# Reshaping a minibinder against an importin N-terminal domain-containing protein

The target was an importin N-terminal domain-containing protein from Euryarchaeota.

Target sequence: MDIKGYIKSRWDEHSENYENIPAHGIKSEKDKKVVKEALKEMLENRKKVLDVGCGTGFVSLILAELGHEVVGIDLSEGMLSKAREKAEEKGHNILFKIDDAENLAFEDNTFDAVIERHVLWTLPNPEKAIKEWVRVLRQGGKLILIESENKEEKTANHHYSEEIARKLPFGNGIDLRKFKKIADKCNLTLKIRKLNCERINLMIVCEK

Starting binder sequence: SKEDEKELKKIMKNQREVLEHPEKYSEEDRENLIRSGILWLRVFGKEVKNMPEETQKKYKELLKRLEQ

In silico complex, binder last:
Amino acid sequence: MDIKGYIKSRWDEHSENYENIPAHGIKSEKDKKVVKEALKEMLENRKKVLDVGCGTGFVSLILAELGHEVVGIDLSEGMLSKAREKAEEKGHNILFKIDDAENLAFEDNTFDAVIERHVLWTLPNPEKAIKEWVRVLRQGGKLILIESENKEEKTANHHYSEEIARKLPFGNGIDLRKFKKIADKCNLTLKIRKLNCERINLMIVCEK
Amino acid sequence: SKEDEKELKKIMKNQREVLEHPEKYSEEDRENLIRSGILWLRVFGKEVKNMPEETQKKYKELLKRLEQ
Repeated sequence: MDIKGYIKSRWDEHSENYENIPAHGIKSEKDKKVVKEALKEMLENRKKVLDVGCGTGFVSLILAELGHEVVGIDLSEGMLSKAREKAEEKGHNILFKIDDAENLAFEDNTFDAVIERHVLWTLPNPEKAIKEWVRVLRQGGKLILIESENKEEKTANHHYSEEIARKLPFGNGIDLRKFKKIADKCNLTLKIRKLNCERINLMIVCEK
Repeated sequence: SKEDEKELKKIMKNQREVLEHPEKYSEEDRENLIRSGILWLRVFGKEVKNMPEETQKKYKELLKRLEQ
């Protein structure tokens, strides 16, 4: 099983029990409020938005609440199934689709914004992924990364074998120096914003 | 894929209803549904080329109607 197949399998397994962890609900509501306010400030008016690595739809649902036209992608059908259930329950029209963050099946310049939350640490080739995210972003569009510098929350070792975790360039959380190098290669300007969340304390806003 | 074609057909069915039954929607809701529908149809633009010819024809006709 290659590294992407392993990652997909782990998140399919995780999707079956994700909502059964009681503490996630309470912390999720606090995080939702903070993220929603930040996204409202960054994305005024209705936008076409791609949620990359959307999981069970945390960011996608927030974007839909803000009135955006949302497409969410993930490798895990199990996660997407949960995301669709949540969207239907809340009455949101969101398109959820299987796709690979490192090789997107979209045309150039399709989206006004591309958003990821806690996806970089899962990627074997994050530079390739970021190039794809920029490719599908229109000129003047925004790439928004919602991340954390807290090593304890982002250690891939808690989710994967130590061997696999070592192969992930951001497996211990985002490295801002590495990210800034990638952003420079993509001709992105960037601004960094702290969020008032324990597990999601950085928002990186890049412009194409 | 067969899953992509199933999802695309669902989107097309819903968008035809929006066009054919405008009385069910406020003007603002109808415009929002059409705008979202156009995006969703276009994100299948690469996949639709590998679908049956009948599906491709219906896709193109519907997208043209929505963008008028």

All structures and shifts in binding described here were computed, and none was checked by experiment.

## The middle of the binder's second helix

In the first trial, the binder's Leu39 to Ala was computed to be strongly unfavorable. Leucine had rested against Lys48, Glu69 and Val71 on the target's strands, and with alanine no reliable bound arrangement emerged. A lone methyl group probably could not fill that space. The starting design remained the template, the design on which each new swap was made and against which it was judged.

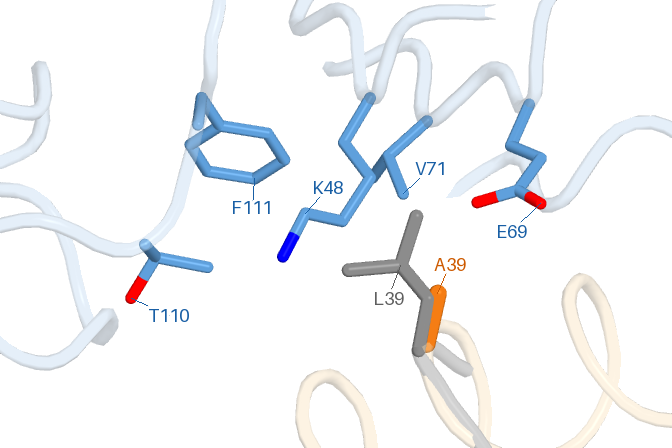
Leu39 to Ala, overlaid on the template's pose near Lys48, Glu69 and Val71, with the old side chain gray, the new one orange and target residues blue. Dashes in these pictures mark polar contacts in a single prediction; only those that persist from model to model count as bonds in the text.

Next door, Trp40 to Met was computed to be unfavorable. The tryptophan had lain across the target's Asn93, Ile94 and Leu95, where a loop runs into a strand, while the methionine variant could not be placed with confidence. Both residues are hydrophobic, but a thin, flexible chain may be a poor substitute for a broad, rigid ring. Trp40 stayed.

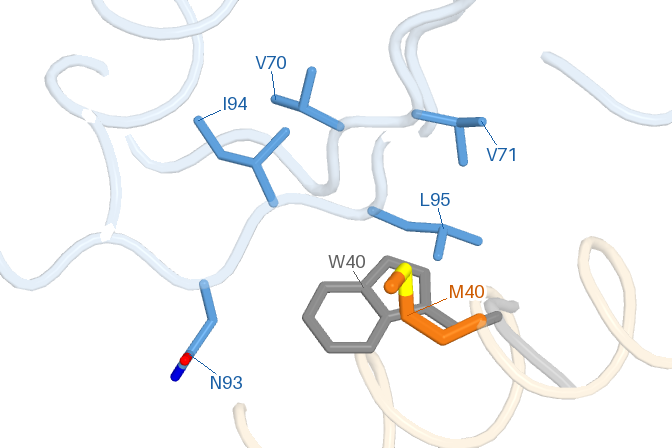
Trp40 to Met, overlaid on the template's pose beside the target's Asn93, Ile94 and Leu95.

The third trial paired Asn14 to Arg, in the binder's first helix, with Leu39 to Phe, and the computed effect was favorable. Asn14 had made no lasting contact, whereas arginine just grazed the target's Asn93. Phenylalanine kept the leucine's partners and also reached the target's Phe111, plausibly a good match for an aromatic ring. Nearby, the binder's Ser36 gained a hydrogen bond to Glu69 and its Val43 settled against Val71 and Leu95, though Arg35 and Trp40 lost some packing. Neither swap could be credited alone, and both entered the template.

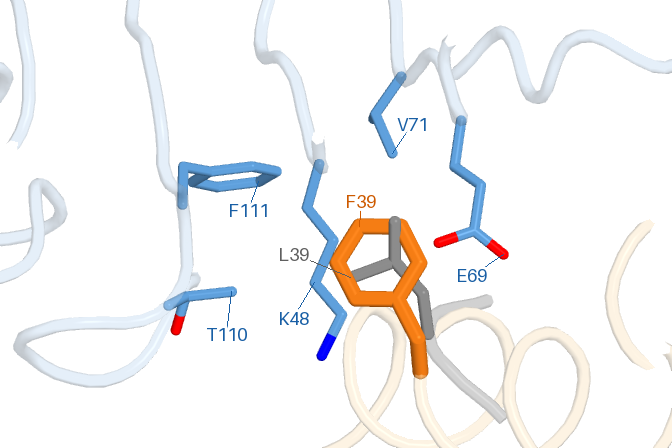
Leu39 to Phe among the target's Lys48, Glu69, Val71 and Phe111.

Phe39 to Arg was then computed to be highly unfavorable. The ring's contacts with the target's Lys48, Glu69, Val71 and Phe111 gave way to a complex too uncertain to interpret. Arginine might seem a natural partner for Glu69, but it would also put a positive charge beside Lys48 and against nonpolar side chains. The template kept phenylalanine.

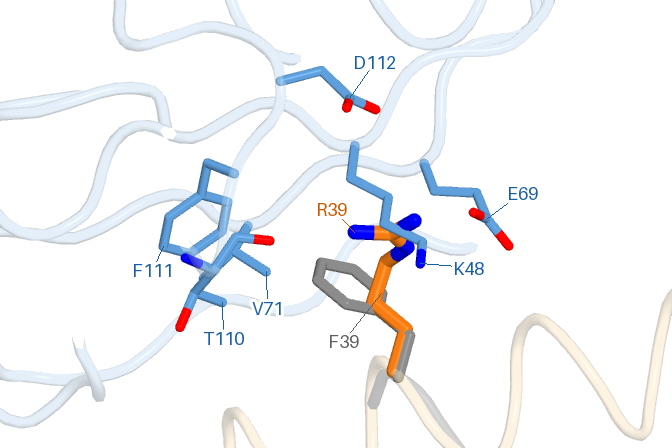
Phe39 to Arg, overlaid on the template's pose near the target's Lys48, Glu69, Val71 and Phe111.

## Along the second helix and into the following loop

For Phe44 to Leu, the computed effect was neutral. Leucine touched the same target strand residues as the ring had, Leu95 and Lys97, which suggested that this spot did not require an aromatic group. The swap was not carried forward.

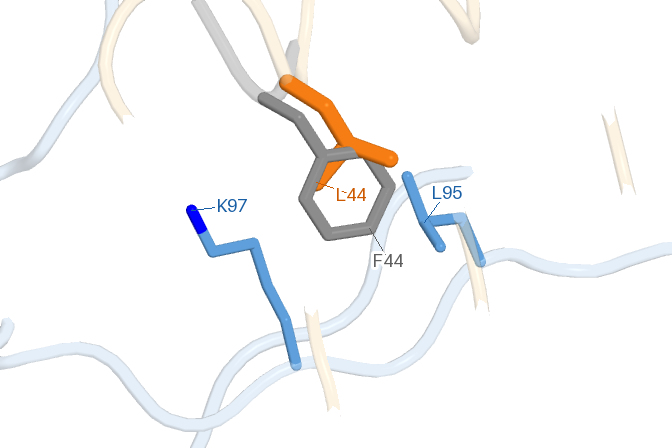
Phe44 to Leu beside the target's Leu95 and Lys97.

Met51 to Phe, in a loop of the binder, was computed to be favorable and joined the template. Neither side chain made steady contact with the target, so the contacts offered no explanation.

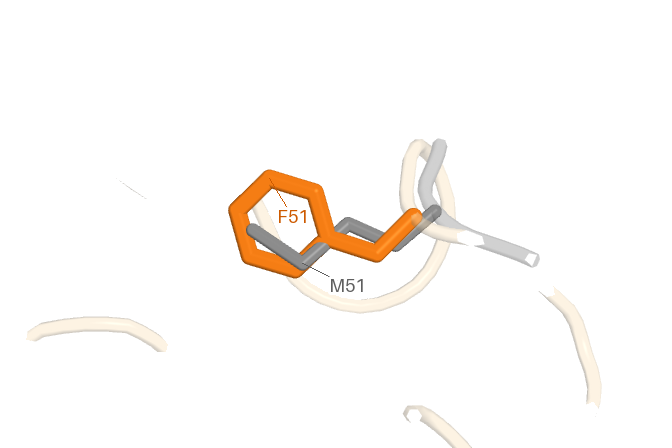
Met51 to Phe, with no target residue near enough to be drawn.

## The start of the first helix

A favorable result was computed for Asp4 to Asn. Aspartate had leaned on the target's Lys97. Asparagine kept that contact, added packing against Ile98 and formed a hydrogen bond to the Ile98 backbone. The binder's Glu3 also came to rest on Ile98 and its Glu7 on Arg84, while contacts from Glu7 to Leu95 and from Val43 to Lys97 disappeared. A neutral amide may sit more easily against this strand than a carboxylate, which is costly to strip of water. Asn4 was adopted.

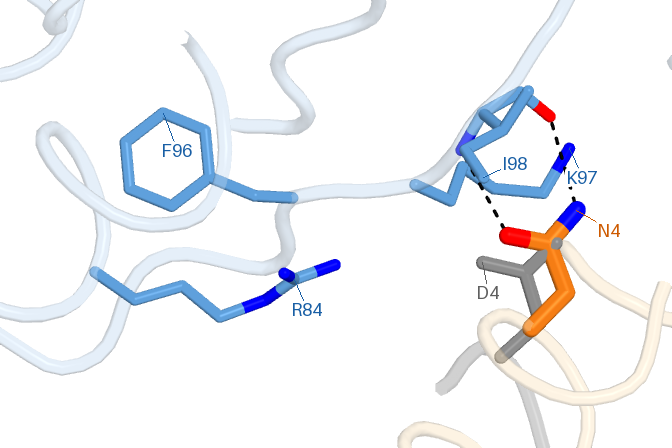
Asp4 to Asn near the target's Arg84, Phe96, Lys97 and Ile98.

Together, Glu3 to Lys and Glu7 to Asp were computed to be very unfavorable. Lys3 still touched the target's Ile98, and it gained packing and a salt bridge with Glu77. Asp7, one carbon shorter than glutamate, retained the salt bridge to the target's Arg84 but no longer packed against it. That loss may have mattered, although the two swaps were never separated. An extra salt bridge had not guaranteed a better design, and both glutamates stayed.

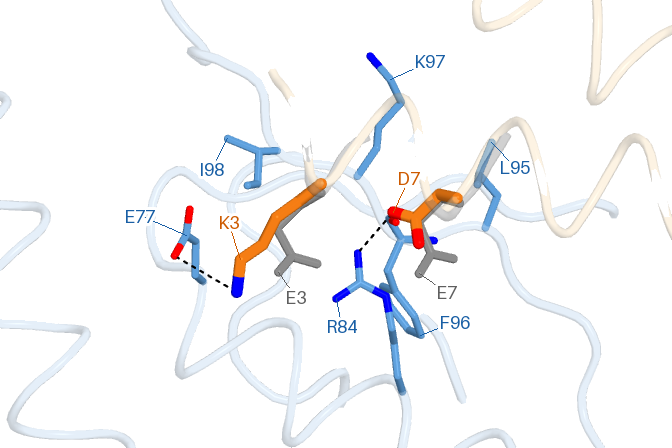
Glu3 to Lys and Glu7 to Asp near the target's Glu77, Arg84 and Ile98.

## The second helix against the target's strands

Phe44 to Trp made little computed difference. The larger ring still lay on the target's Leu95 and Lys97. Around it, the binder's Val43 picked up Phe111, but Trp40 and Val43 lost Leu95, and Lys46 lost Glu107. With leucine and tryptophan both tolerated, position 44 seemed to accept hydrophobic side chains of several sizes. The template was unchanged.

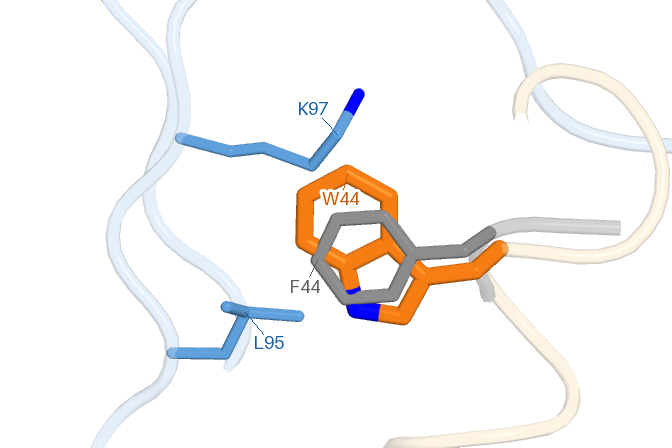
Phe44 to Trp beside the target's Leu95 and Lys97.

In the next trial, Ser36 to Leu was computed to be favorable. Serine's hydrogen bond to the target's Glu69 was replaced by packing against both Glu69 and Asn93. The binder's Arg35 regained a salt bridge to Glu69 and packing on Arg46, and its Glu3 touched Glu77. Even polar residues offer carbon surfaces, and covering them, with Arg35 serving as the glutamate's partner, was perhaps worth more than the serine's bond. Leu36 went into the template.

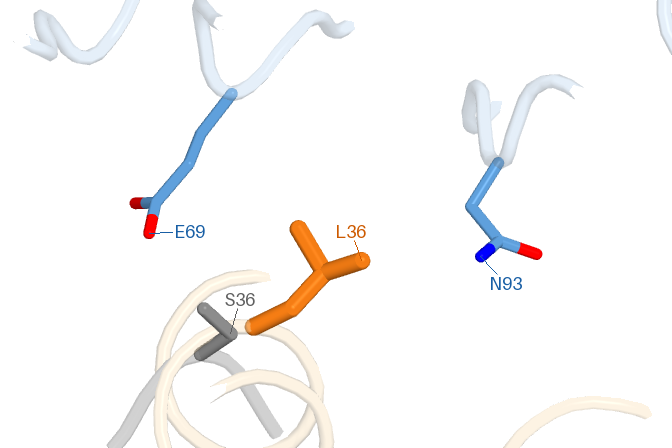
Ser36 to Leu beside the target's Glu69 and Asn93.

The computed outcome of Val43 to Ile was essentially a tie. Valine had touched the target's Val71 and Phe106, and isoleucine extended this to Leu95 and Phe111, while the binder's Lys46 lost contact with Ala105. The wider hydrophobic reach brought no evident benefit, so valine was retained.

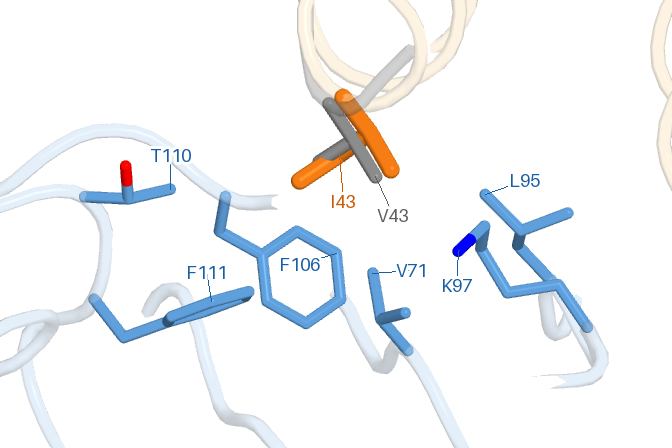
Val43 to Ile among the target's Val71, Leu95, Phe106 and Phe111.

## The first helix and the loop around Asn93

Asn4 to Asp, which restored the original residue, was computed to be markedly unfavorable. Aspartate kept the hydrogen bond to the target's Ile98 backbone and formed a salt bridge with Lys97, but it packed against neither residue. The binder's Glu7 also lost its packing on Arg84, while Glu47 gained some on Ala105. Both comparisons at position 4 thus favored asparagine, and because the backbone bond survived here, close packing looked the likelier reason. Asn4 remained.

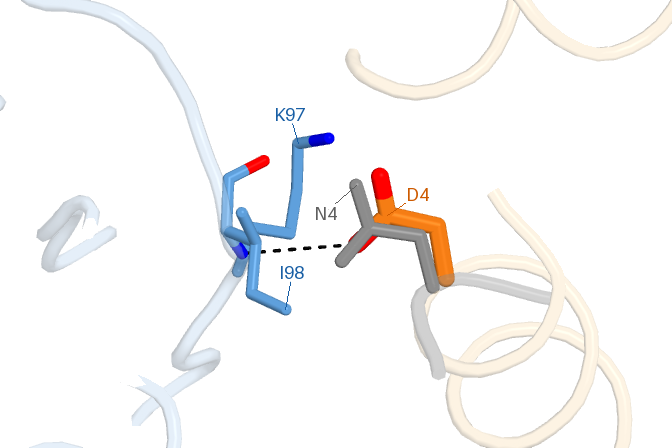
Asn4 to Asp beside the target's Lys97 and Ile98.

Arg14 to Ile, combined with Leu33 to Val in the second helix, also gave a strongly unfavorable computed result. In the template, Arg14 had been hydrogen-bonded to the target's Asn93, and Leu33 had brushed the same residue. The variant had no dependable pose. Isoleucine's side chain cannot make that bond and valine has less reach than leucine, so either or both could have been responsible. Neither was kept.

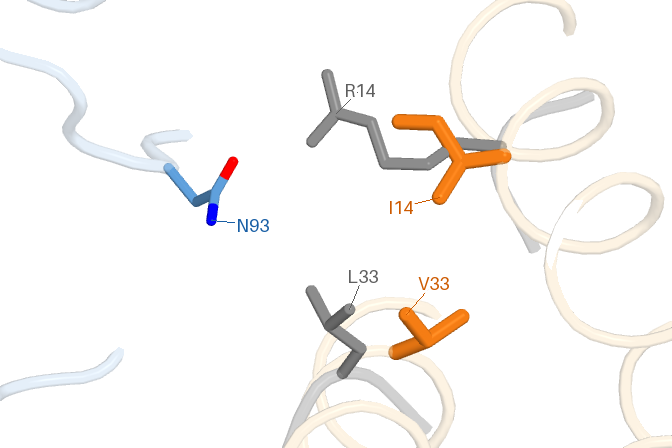
Arg14 to Ile and Leu33 to Val, overlaid on the template's pose near the target's Asn93.

## The patch around Val71 and Phe111

Tried again on the updated template, Phe39 to Arg was once more computed to be highly unfavorable. Where phenylalanine had packed on the target's Lys48, Glu69, Val71 and Phe111, arginine yielded no trustworthy placement. The intervening swaps had apparently not made a charge acceptable here, and it was discarded.

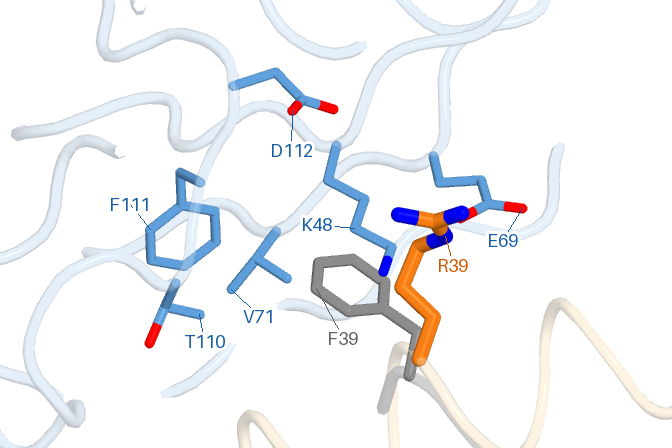
Phe39 to Arg, overlaid on the updated template's pose near the target's Lys48, Glu69, Val71 and Phe111.

Phe39 to Ala was computed to be unfavorable by a wide margin. The binder adopted a different pose, with Ala39 touching the target's Pro124 instead of the ring's former partners. As with the first trial, the likely lesson was that nonpolar bulk here helped hold the binder in place. Phe39 stayed.

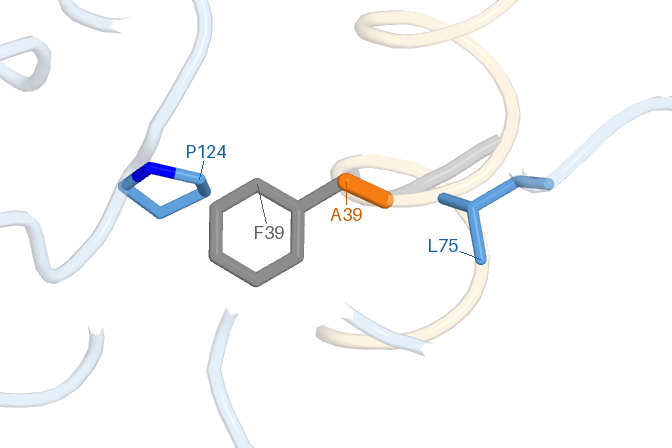
Phe39 to Ala, with the previous binder overlaid on the new pose near the target's Leu75 and Pro124.

## What the target favored

The best design overall was the template reached with Ser36 to Leu, which also carried Asp4 to Asn, Asn14 to Arg, Leu39 to Phe and Met51 to Phe. It was computed to be far more favorable than the start, with a confidently modelled interface.

Final binder sequence: SKENEKELKKIMKRQREVLEHPEKYSEEDRENLIRLGIFWLRVFGKEVKNFPEETQKKYKELLKRLEQ

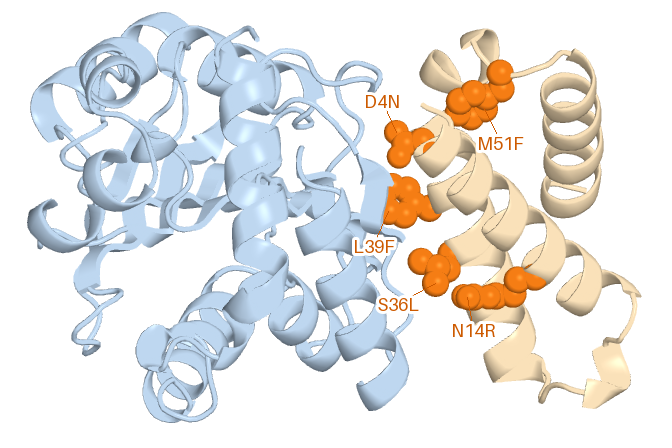
The final complex, with the target pale blue, the binder pale orange and the side chains that differ from the start shown as orange spheres.

The predictions favored a hydrophobic face on the binder's second helix. Position 39 called for a bulky nonpolar residue over the target's Val71, position 40 for tryptophan rather than methionine across Asn93 to Leu95, and position 36 for leucine rather than serine. There was more freedom at 43, with valine or isoleucine, and at 44, with leucine, phenylalanine or tryptophan. Phenylalanine was preferred at 51 for reasons the contacts did not reveal.

On the first helix, the predictions favored neutral Asn4 against the target's Lys97 and Ile98. They also supported keeping Glu3, Glu7 and Arg14, along with Leu33 on the second helix, though these were tested only in pairs. The binder's Arg35 and Glu47 made salt bridges to Glu69 and Lys97 but were never varied.

The predictions argued against alanine or arginine at 39, aspartate at 4, and giving up close packing for the sake of a new salt bridge.